The starting design is a 70-residue minibinder that rests its second and third helices against a bacterial dinitrogenase iron-molybdenum cofactor biosynthesis domain-containing protein. All structures and binding effects described here come from computation, not from experiment.

Target sequence: MKIAVPFWNGHVATVFEAADEMVVIENLPEGDRVQRMEFLKGSSPLDRAVHLKDLGIDVLICGALSRSAAHRVEAAGIRLIPFVRGPVEEVIDAFREDRLDGERYFLPGCRAMAQNQGKLCRRRRNPLEGSDS

Starting design: PSEIERLMAQLIGERGEELTIQYRNSQVQKRKIEEHGEGLEPEDKKFLLRRLEANLEWLESEIREEAASQ

Here is the predicted structure of the unmutated complex.
């Protein structure tokens, strides 16, 4: 499984469409991992999604992105985890441990939107589905 | 230098460092979208700029609070 994280200065890049670089992480069968830096090519959301697909990316963890970019990435068969912030290493660790879910990992006010993966209407339509309290 | 730039320069500790990086990240990305966003549909570009502006606004509030607490 290959994970891509667009980044800037060690943090998840705030906007996917403007990022120049990404960290690519490949988990090996024995729990080892390989991590490398790649340039994120393409001037359009479609071109970027094609580039990610060509690299064999299975999961994209990124900051903000447009609805068009989200659709292109998902249409390429890539799992999208959007609107994330923070140090790349902390974010990757949280994802691998299935704990990338706290408010601190998301851009301010974006956690619910991110967890619905571009289903913004669901957030507006499901105000009572949160906690029982 | 703006007031926010001066306040960021005064921040210390892990929280201050994080706020500074997040602010610069948003600032750089906003500039790139403004200058090199020709591959984006106009409505997508507008959405991204509004998101960046909202994030910067929130960060400015956090920076002011952090600077005041020092």
């Amino acid at each position: 499984m290959k994970i891509a994280v667009p980044f800037w200065n060690g943090h998840v890049a705030t906007v996917f469409e403007a990022a120049d670089e990404m960290v690519v992480i490949e988990n090996l069968p024995e729990g080892d991992r390989v991590q490398r830096m790649e340039f994120l090519k393409g001037s359009s959301p479609l071109d970027r999604a094609v580039h990610l697909k060509d690299l064999g990316i299975d999961v994209l963890i990124c900051g903000a992105l447009s609805r068009s970019a989200a659709h292109r990435v998902e249409a390429a068969g890539i799992r999208l985890i959007p609107f994330v912030r923070g140090p790349v290493e902390e974010v990757i660790d949280a994802f691998r441990e299935d704990r990338l879910d706290g408010e601190r990992y998301f851009l301010p006010g974006c956690r619910a939107m991110a967890q619905n993966q571009g289903k913004l209407c669901r957030r507006r339509r499901n105000p009572l589905e949160g906690s029982d309290s | 230098p703006s007031e926010i730039e001066r306040l960021m320069a005064q921040l210390i500790g892990e929280r201050g460092e994080e706020l500074t990086i997040q602010y610069r990240n948003s600032q750089v990305q906003k500039r790139k979208i403004e200058e090199h966003g020709e591959g984006l549909e106009p409505e997508d570009k507008k959405f991204l700029l509004r998101r960046l502006e909202a994030n910067l606004e929130w960060l400015e509030s956090e920076i002011r609070e952090e600077a005041a607490s020092q």

Binder helix 2 runs along the target's loop from W8 to T14 and on to A18, with binder N25 hydrogen bonding to the backbone of target V12 and T14. On helix 3, binder D44 and F47 meet target S66, L48 and L52 cover target V15, and W58 reaches target P108. Each design below is compared with the parent sequence, meaning the best one so far, on which it is built.

## Histidine at 52

What's the verdict on L52->H? Very unfavourable, with much weaker predicted binding. The leucine on helix 3 packs against target T14 and V15, whereas the histidine finds no lasting partner. Binder L48 picks up target A64, but a polar, flat ring is probably a poor substitute for leucine on this small greasy patch.

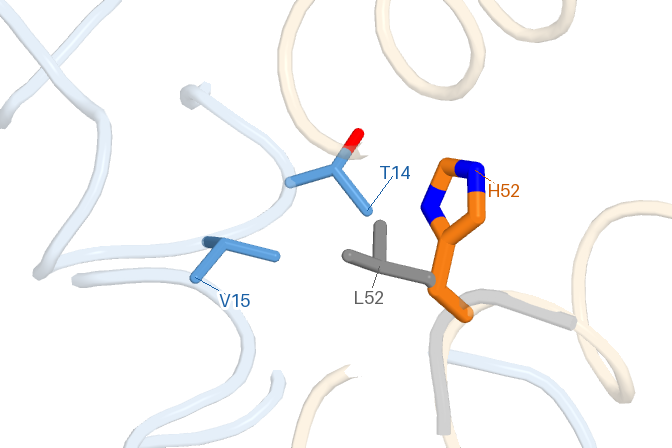
L52->H beside target T14 and V15, with the old side chain in gray, the new one in orange and target residues in blue. Throughout, dashed lines are the polar contacts of just the one model drawn; the discussion ignores those that don't recur across predictions.

## Alanine at 33

After I33->A, does predicted binding go down? Yes, sharply. The isoleucine on helix 2 rests on target A18, which the new alanine only grazes. With just a methyl group on the target's side, the binder apparently has to supply the reach and bulk.

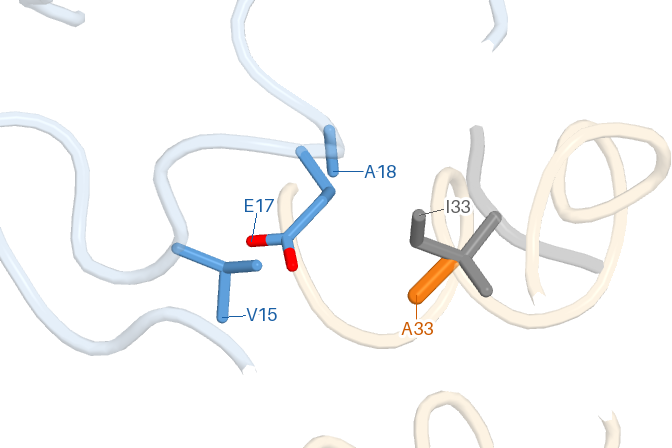
I33->A with target V15, E17 and A18.

## Tyrosine at 26

How does S26->Y affect the computed favourability of binding? It falls a long way. The serine on helix 2 sits against target T14, and the tyrosine keeps that contact while extending to target L107. The added contact does not explain the loss, though a large ring may be hard to accommodate so close to the target loop.

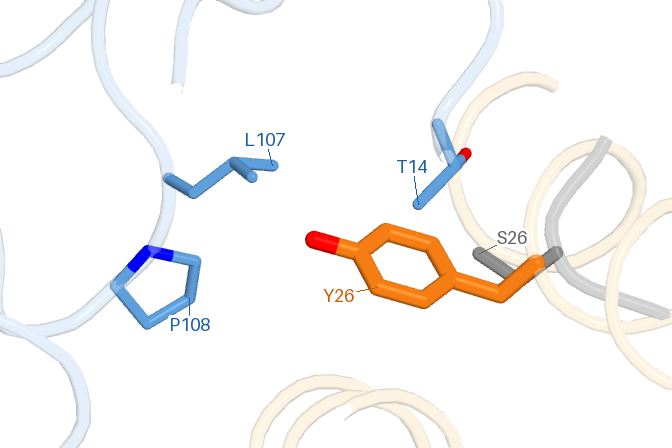
S26->Y with target T14, L107 and P108.

## Phenylalanine at 51

Should the R51->F design bind worse than the parent sequence? No, it is predicted to bind better. The arginine on helix 3 only skims target A64, P108, C110 and M113. Phenylalanine settles against target A64, F83, L107, G109, C110 and M113, a largely nonpolar pocket that likely suits a ring better than a charge.

Nearby, binder N55 gains packing and a hydrogen bond with target G109, the bond going to its backbone, and binder W58 reaches target R111. F51 joins the parent sequence.

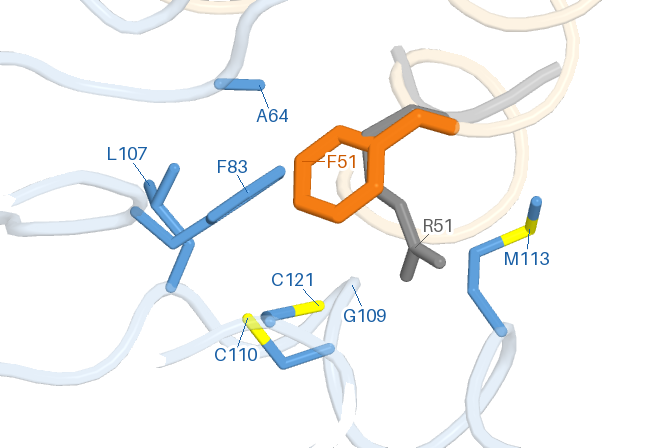
R51->F among target A64, F83, L107, G109, C110, M113 and C121.

## Isoleucine at 50

What should we make of R50->I, next door on helix 3? It is neutral, with predicted binding about unchanged. Arginine and isoleucine both lean on target M113, which suggests that a stretch of hydrocarbon serves here and the charge adds little. The parent sequence keeps R50.

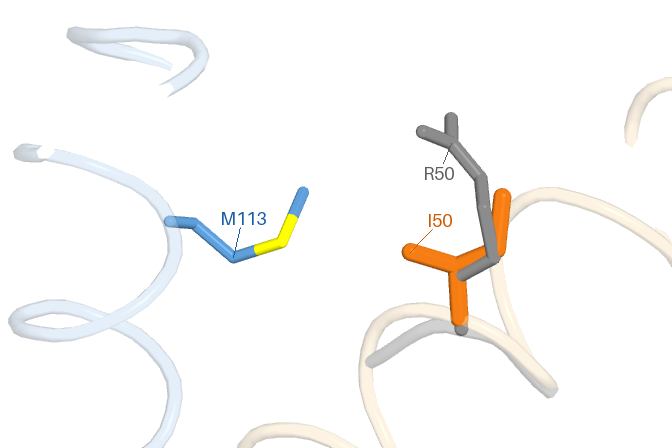
R50->I beside target M113.

## Alanine at 48

Does modelled binding drop after L48->A? Yes, it does. Leucine spans target V15, E17 and L65 from helix 3, while alanine scarcely reaches V15, probably leaving a gap.

The surroundings shift too. Binder N25 and Q29 lose contacts with target T14 as binder S26 gains them, and binder D44 ends up near the like charge of target E17.

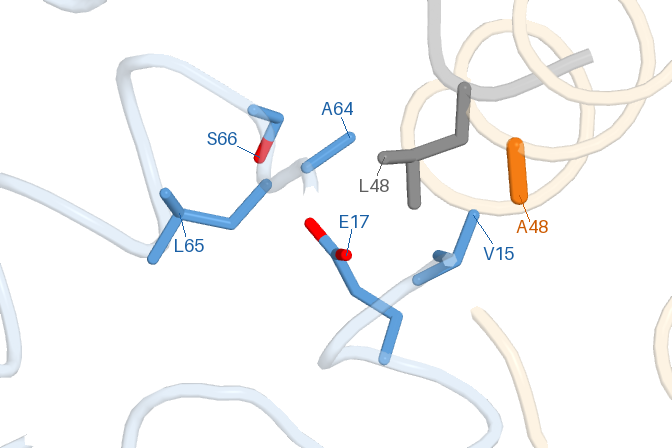
L48->A with target V15, E17, A64, L65 and S66.

## Valine at 59

What does L59->V do to the predicted strength of binding? It leaves it much the same. The leucine on helix 3 packs on target P108, and the shorter valine nearly loses touch with it. This contact seems dispensable, perhaps because binder W58 also covers the proline. L59 stays.

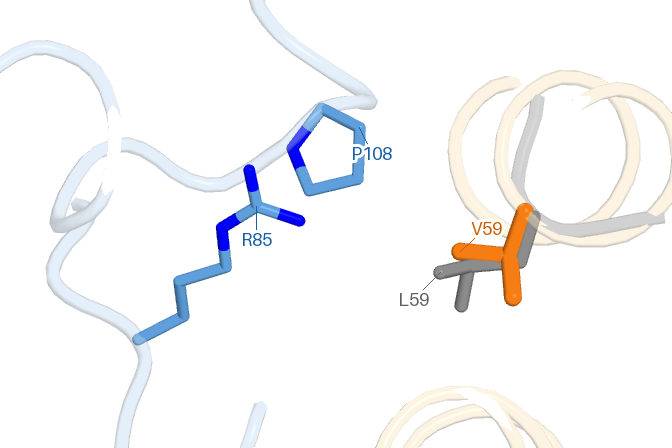
L59->V with target R85 and P108.

## Tyrosine at 50

Would we expect R50->Y to bind less well than the parent sequence? No, the prediction is about equal. Tyrosine retains the packing on target M113 and adds a hydrogen bond to target N116. That bond may merely replace one with water, and the position appears tolerant of quite different side chains. The replacement is not kept.

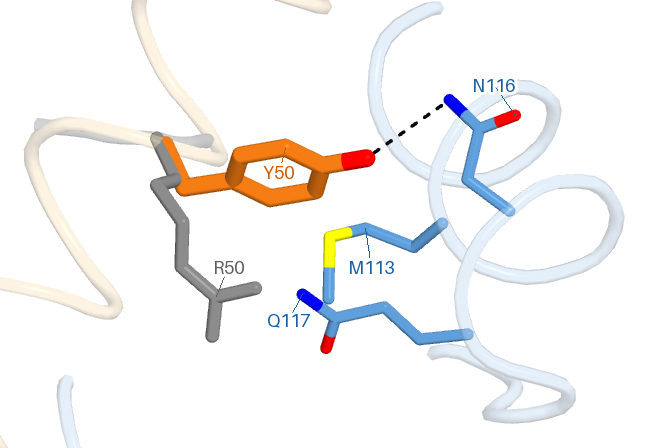
R50->Y with target M113, N116 and Q117.

## Serine at 29

What's the verdict on Q29->S? Favourable: predicted binding improves. Glutamine on helix 2 lies across target T14, V15 and A18, whereas serine packs only on V15, and binder I33 gains contact with target E17. A smaller side chain may let the helix sit more comfortably against the loop, even though it touches less. S29 is carried forward alongside F51.

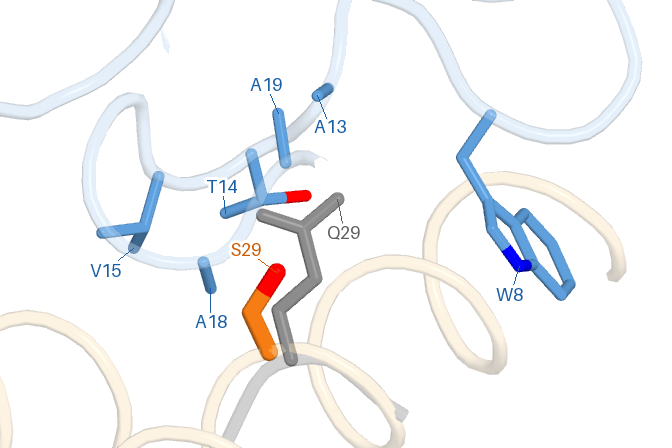
Q29->S with target W8, A13, T14, V15, A18 and A19.

## Asparagine at 18 and threonine at 22

With E18->N/Q22->T, both on helix 2, does computed binding decline? No, it stays about level. Asparagine keeps the glutamate's packing on target H11, adds a hydrogen bond to it and touches target P87. Threonine gives up the glutamine's hydrogen bond to target R85, and binder F47 slips off target F83.

Gains and losses may cancel, or each may be minor; the pair cannot tell us which. Neither replacement is retained.

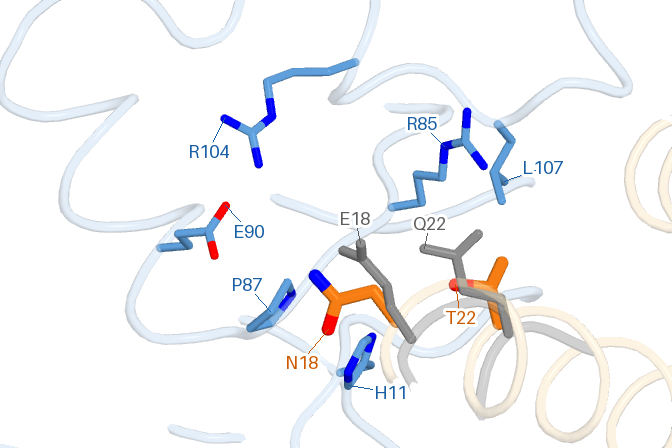
E18->N/Q22->T with target H11, R85, P87, E90, R104 and L107.

## Glycine at 47

How is the modelled favourability of binding affected by F47->G? Hardly at all. Phenylalanine on helix 3 packs against target S66, F83, M113 and L120, and glycine keeps only a faint touch on M113.

Elsewhere, binder E18 and S26 gain hydrogen bonds to target H11 and T14 respectively, while binder I21, N25 and N55 each lose a contact. These shifts do not clearly explain why removing a whole ring costs so little. F47 remains in the parent sequence.

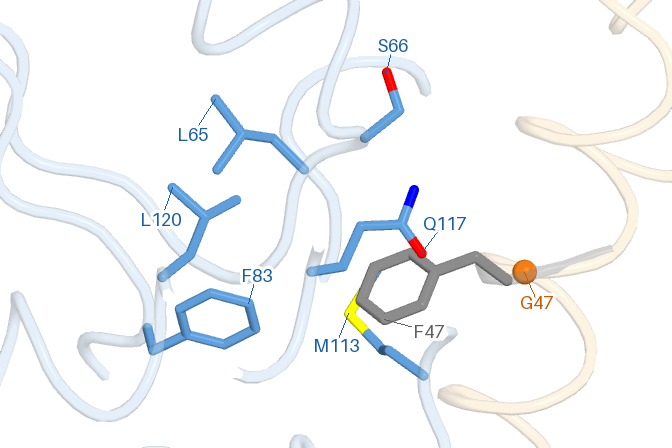
F47->G with target L65, S66, F83, M113, Q117 and L120.

## Aspartate at 22 and tyrosine at 32

Should Q22->D/K32->Y bind worse than the parent sequence? No, this design is expected to bind better. Aspartate turns the hydrogen bond with target R85 into a salt bridge, and binder E18 forms one with R85 too.

Farther along helix 2, the lysine's salt bridge to target D20 and hydrogen bond to the target A18 backbone disappear. Tyrosine still packs on A18, adds target K41, and hydrogen bonds to target R48 and the backbone of target G42. Binder H36 also reaches K41, and binder S29 bonds to the target V15 backbone, although binder I21, I33 and W58 each shed a contact.

Both replacements plausibly suit their positively charged surroundings, but this design cannot divide the credit. Both are carried forward.

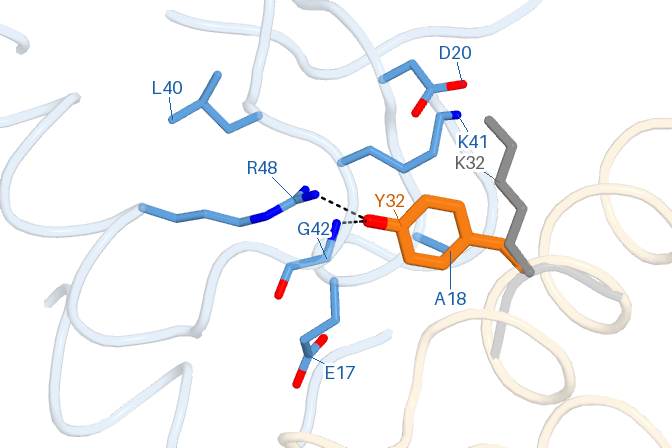
K32->Y with target E17, A18, D20, L40, K41, G42 and R48.

## Tyrosine at 22

Where does D22->Y leave us? In much the same place, with predicted binding unchanged. Tyrosine packs on target H11 and R85, the salt bridges from binder positions 18 and 22 vanish, and binder W58 regains target R111. Either packing makes up for the charge pairs or they matter little, which would point to Y32 as the source of the earlier gain. D22 stays.

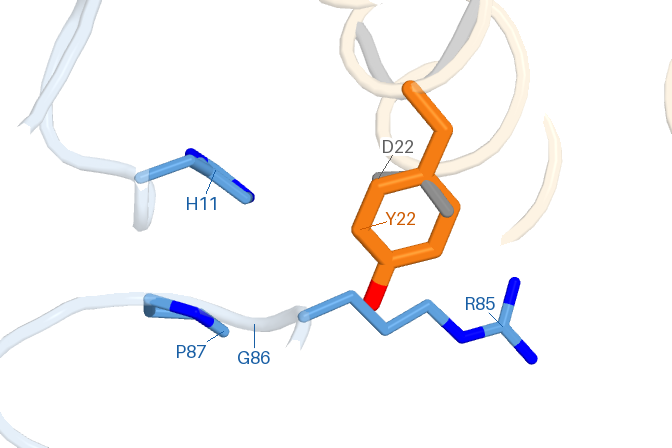
D22->Y with target H11, R85, G86 and P87.

## Methionine at 21

Is predicted binding lower after I21->M? No, it holds steady. Isoleucine on helix 2 touches target H11, and the longer methionine reaches target W8 and N9 as well. Binder D22 and F51 add packing on target R85 and L120 respectively. Methionine's flexibility may offset its extra reach, and the parent sequence keeps I21.

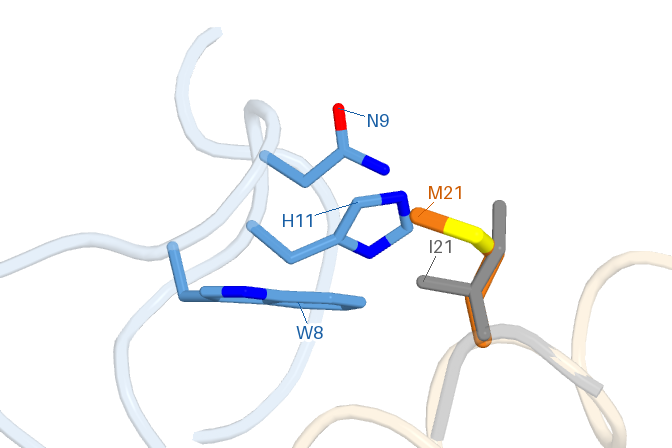
I21->M with target W8, N9 and H11.

## Tryptophan at 29

How does the computed favourability of binding respond to S29->W? It plunges. Tryptophan spreads over target W8, T14, V15 and A18 but loses the serine's hydrogen bond to the V15 backbone. Binder S26 also loses its backbone hydrogen bond to target T14, and binder Y32 its bonds to target G42 and R48.

Despite some new packing by binder D22 and L48, the ring probably wedges helix 2 out of place. This fits the predicted preference for serine over glutamine: space here seems tight.

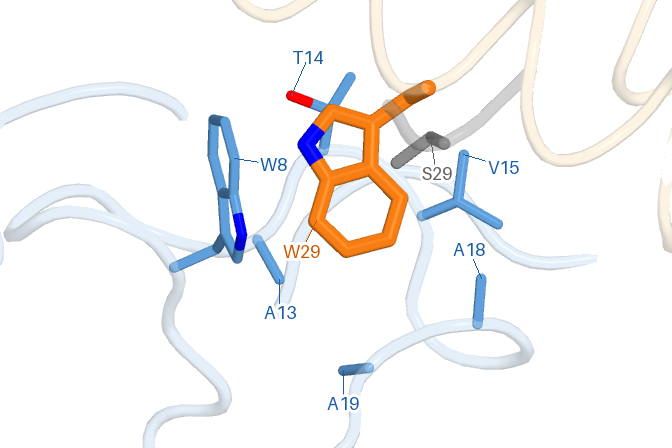
S29->W with target W8, A13, T14, V15, A18 and A19.

## Leucine at 44

Would the D44->L design be expected to bind worse than the parent sequence? Yes, far worse. Aspartate on helix 3 packs on target S66 and hydrogen bonds to target S68, while leucine touches both serines but cannot make that bond.

Binder Y32 again loses its bonds to target G42 and R48, and binder H36 leaves target K41. The aspartate may therefore help to hold the whole end of the binder in position.

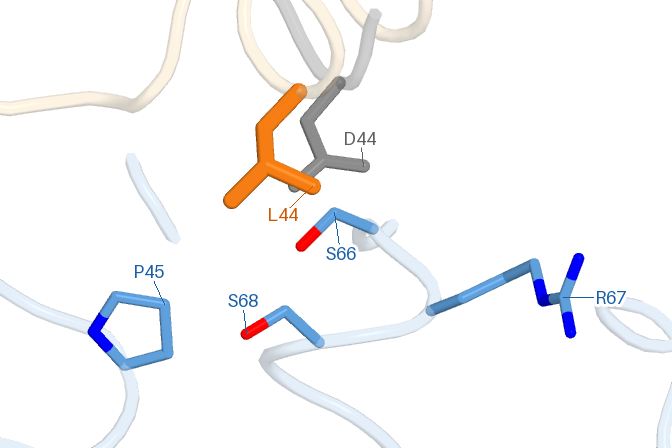
D44->L with target P45, S66, R67 and S68.

## What this target wants

The best design overall carries Q22->D/Q29->S/K32->Y/R51->F. It is predicted to bind far better than the starting design, and its interface is modelled with confidence.

Final design: PSEIERLMAQLIGERGEELTIDYRNSQVSKRYIEEHGEGLEPEDKKFLLRFLEANLEWLESEIREEAASQ

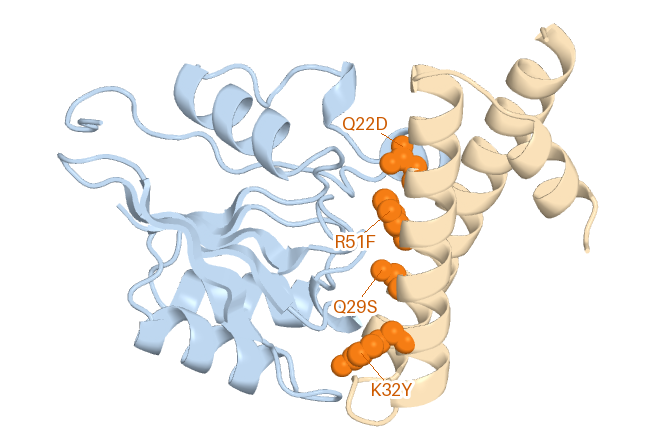
The final complex, with the target in pale blue, the binder in pale orange and side chains that differ from the start as orange spheres.

The predictions favour a well-filled nonpolar centre: binder F51 in the pocket around target F83, L107 and M113, binder L48 and L52 over target V15, and binder I33 on target A18. Beside the target's T14 and V15, they favour small side chains, with serine at binder positions 26 and 29.

Around this centre they favour well-placed polar groups, namely binder D44 facing target S68 and probably binder Y32 reaching target G42 and R48. Binder N25 and N55 also bond to the target backbone, though neither is tested by replacement. Binder positions 21, 22, 47, 50 and 59 look tolerant of the changes tried.

The predictions argue against trimming binder 33 or 48 to alanine, placing histidine at 52, swapping the aspartate at 44 for leucine, or crowding 26 or 29 with a large ring. On this target, touching more residues seems to help only where the side chain has room and matches the surface it meets.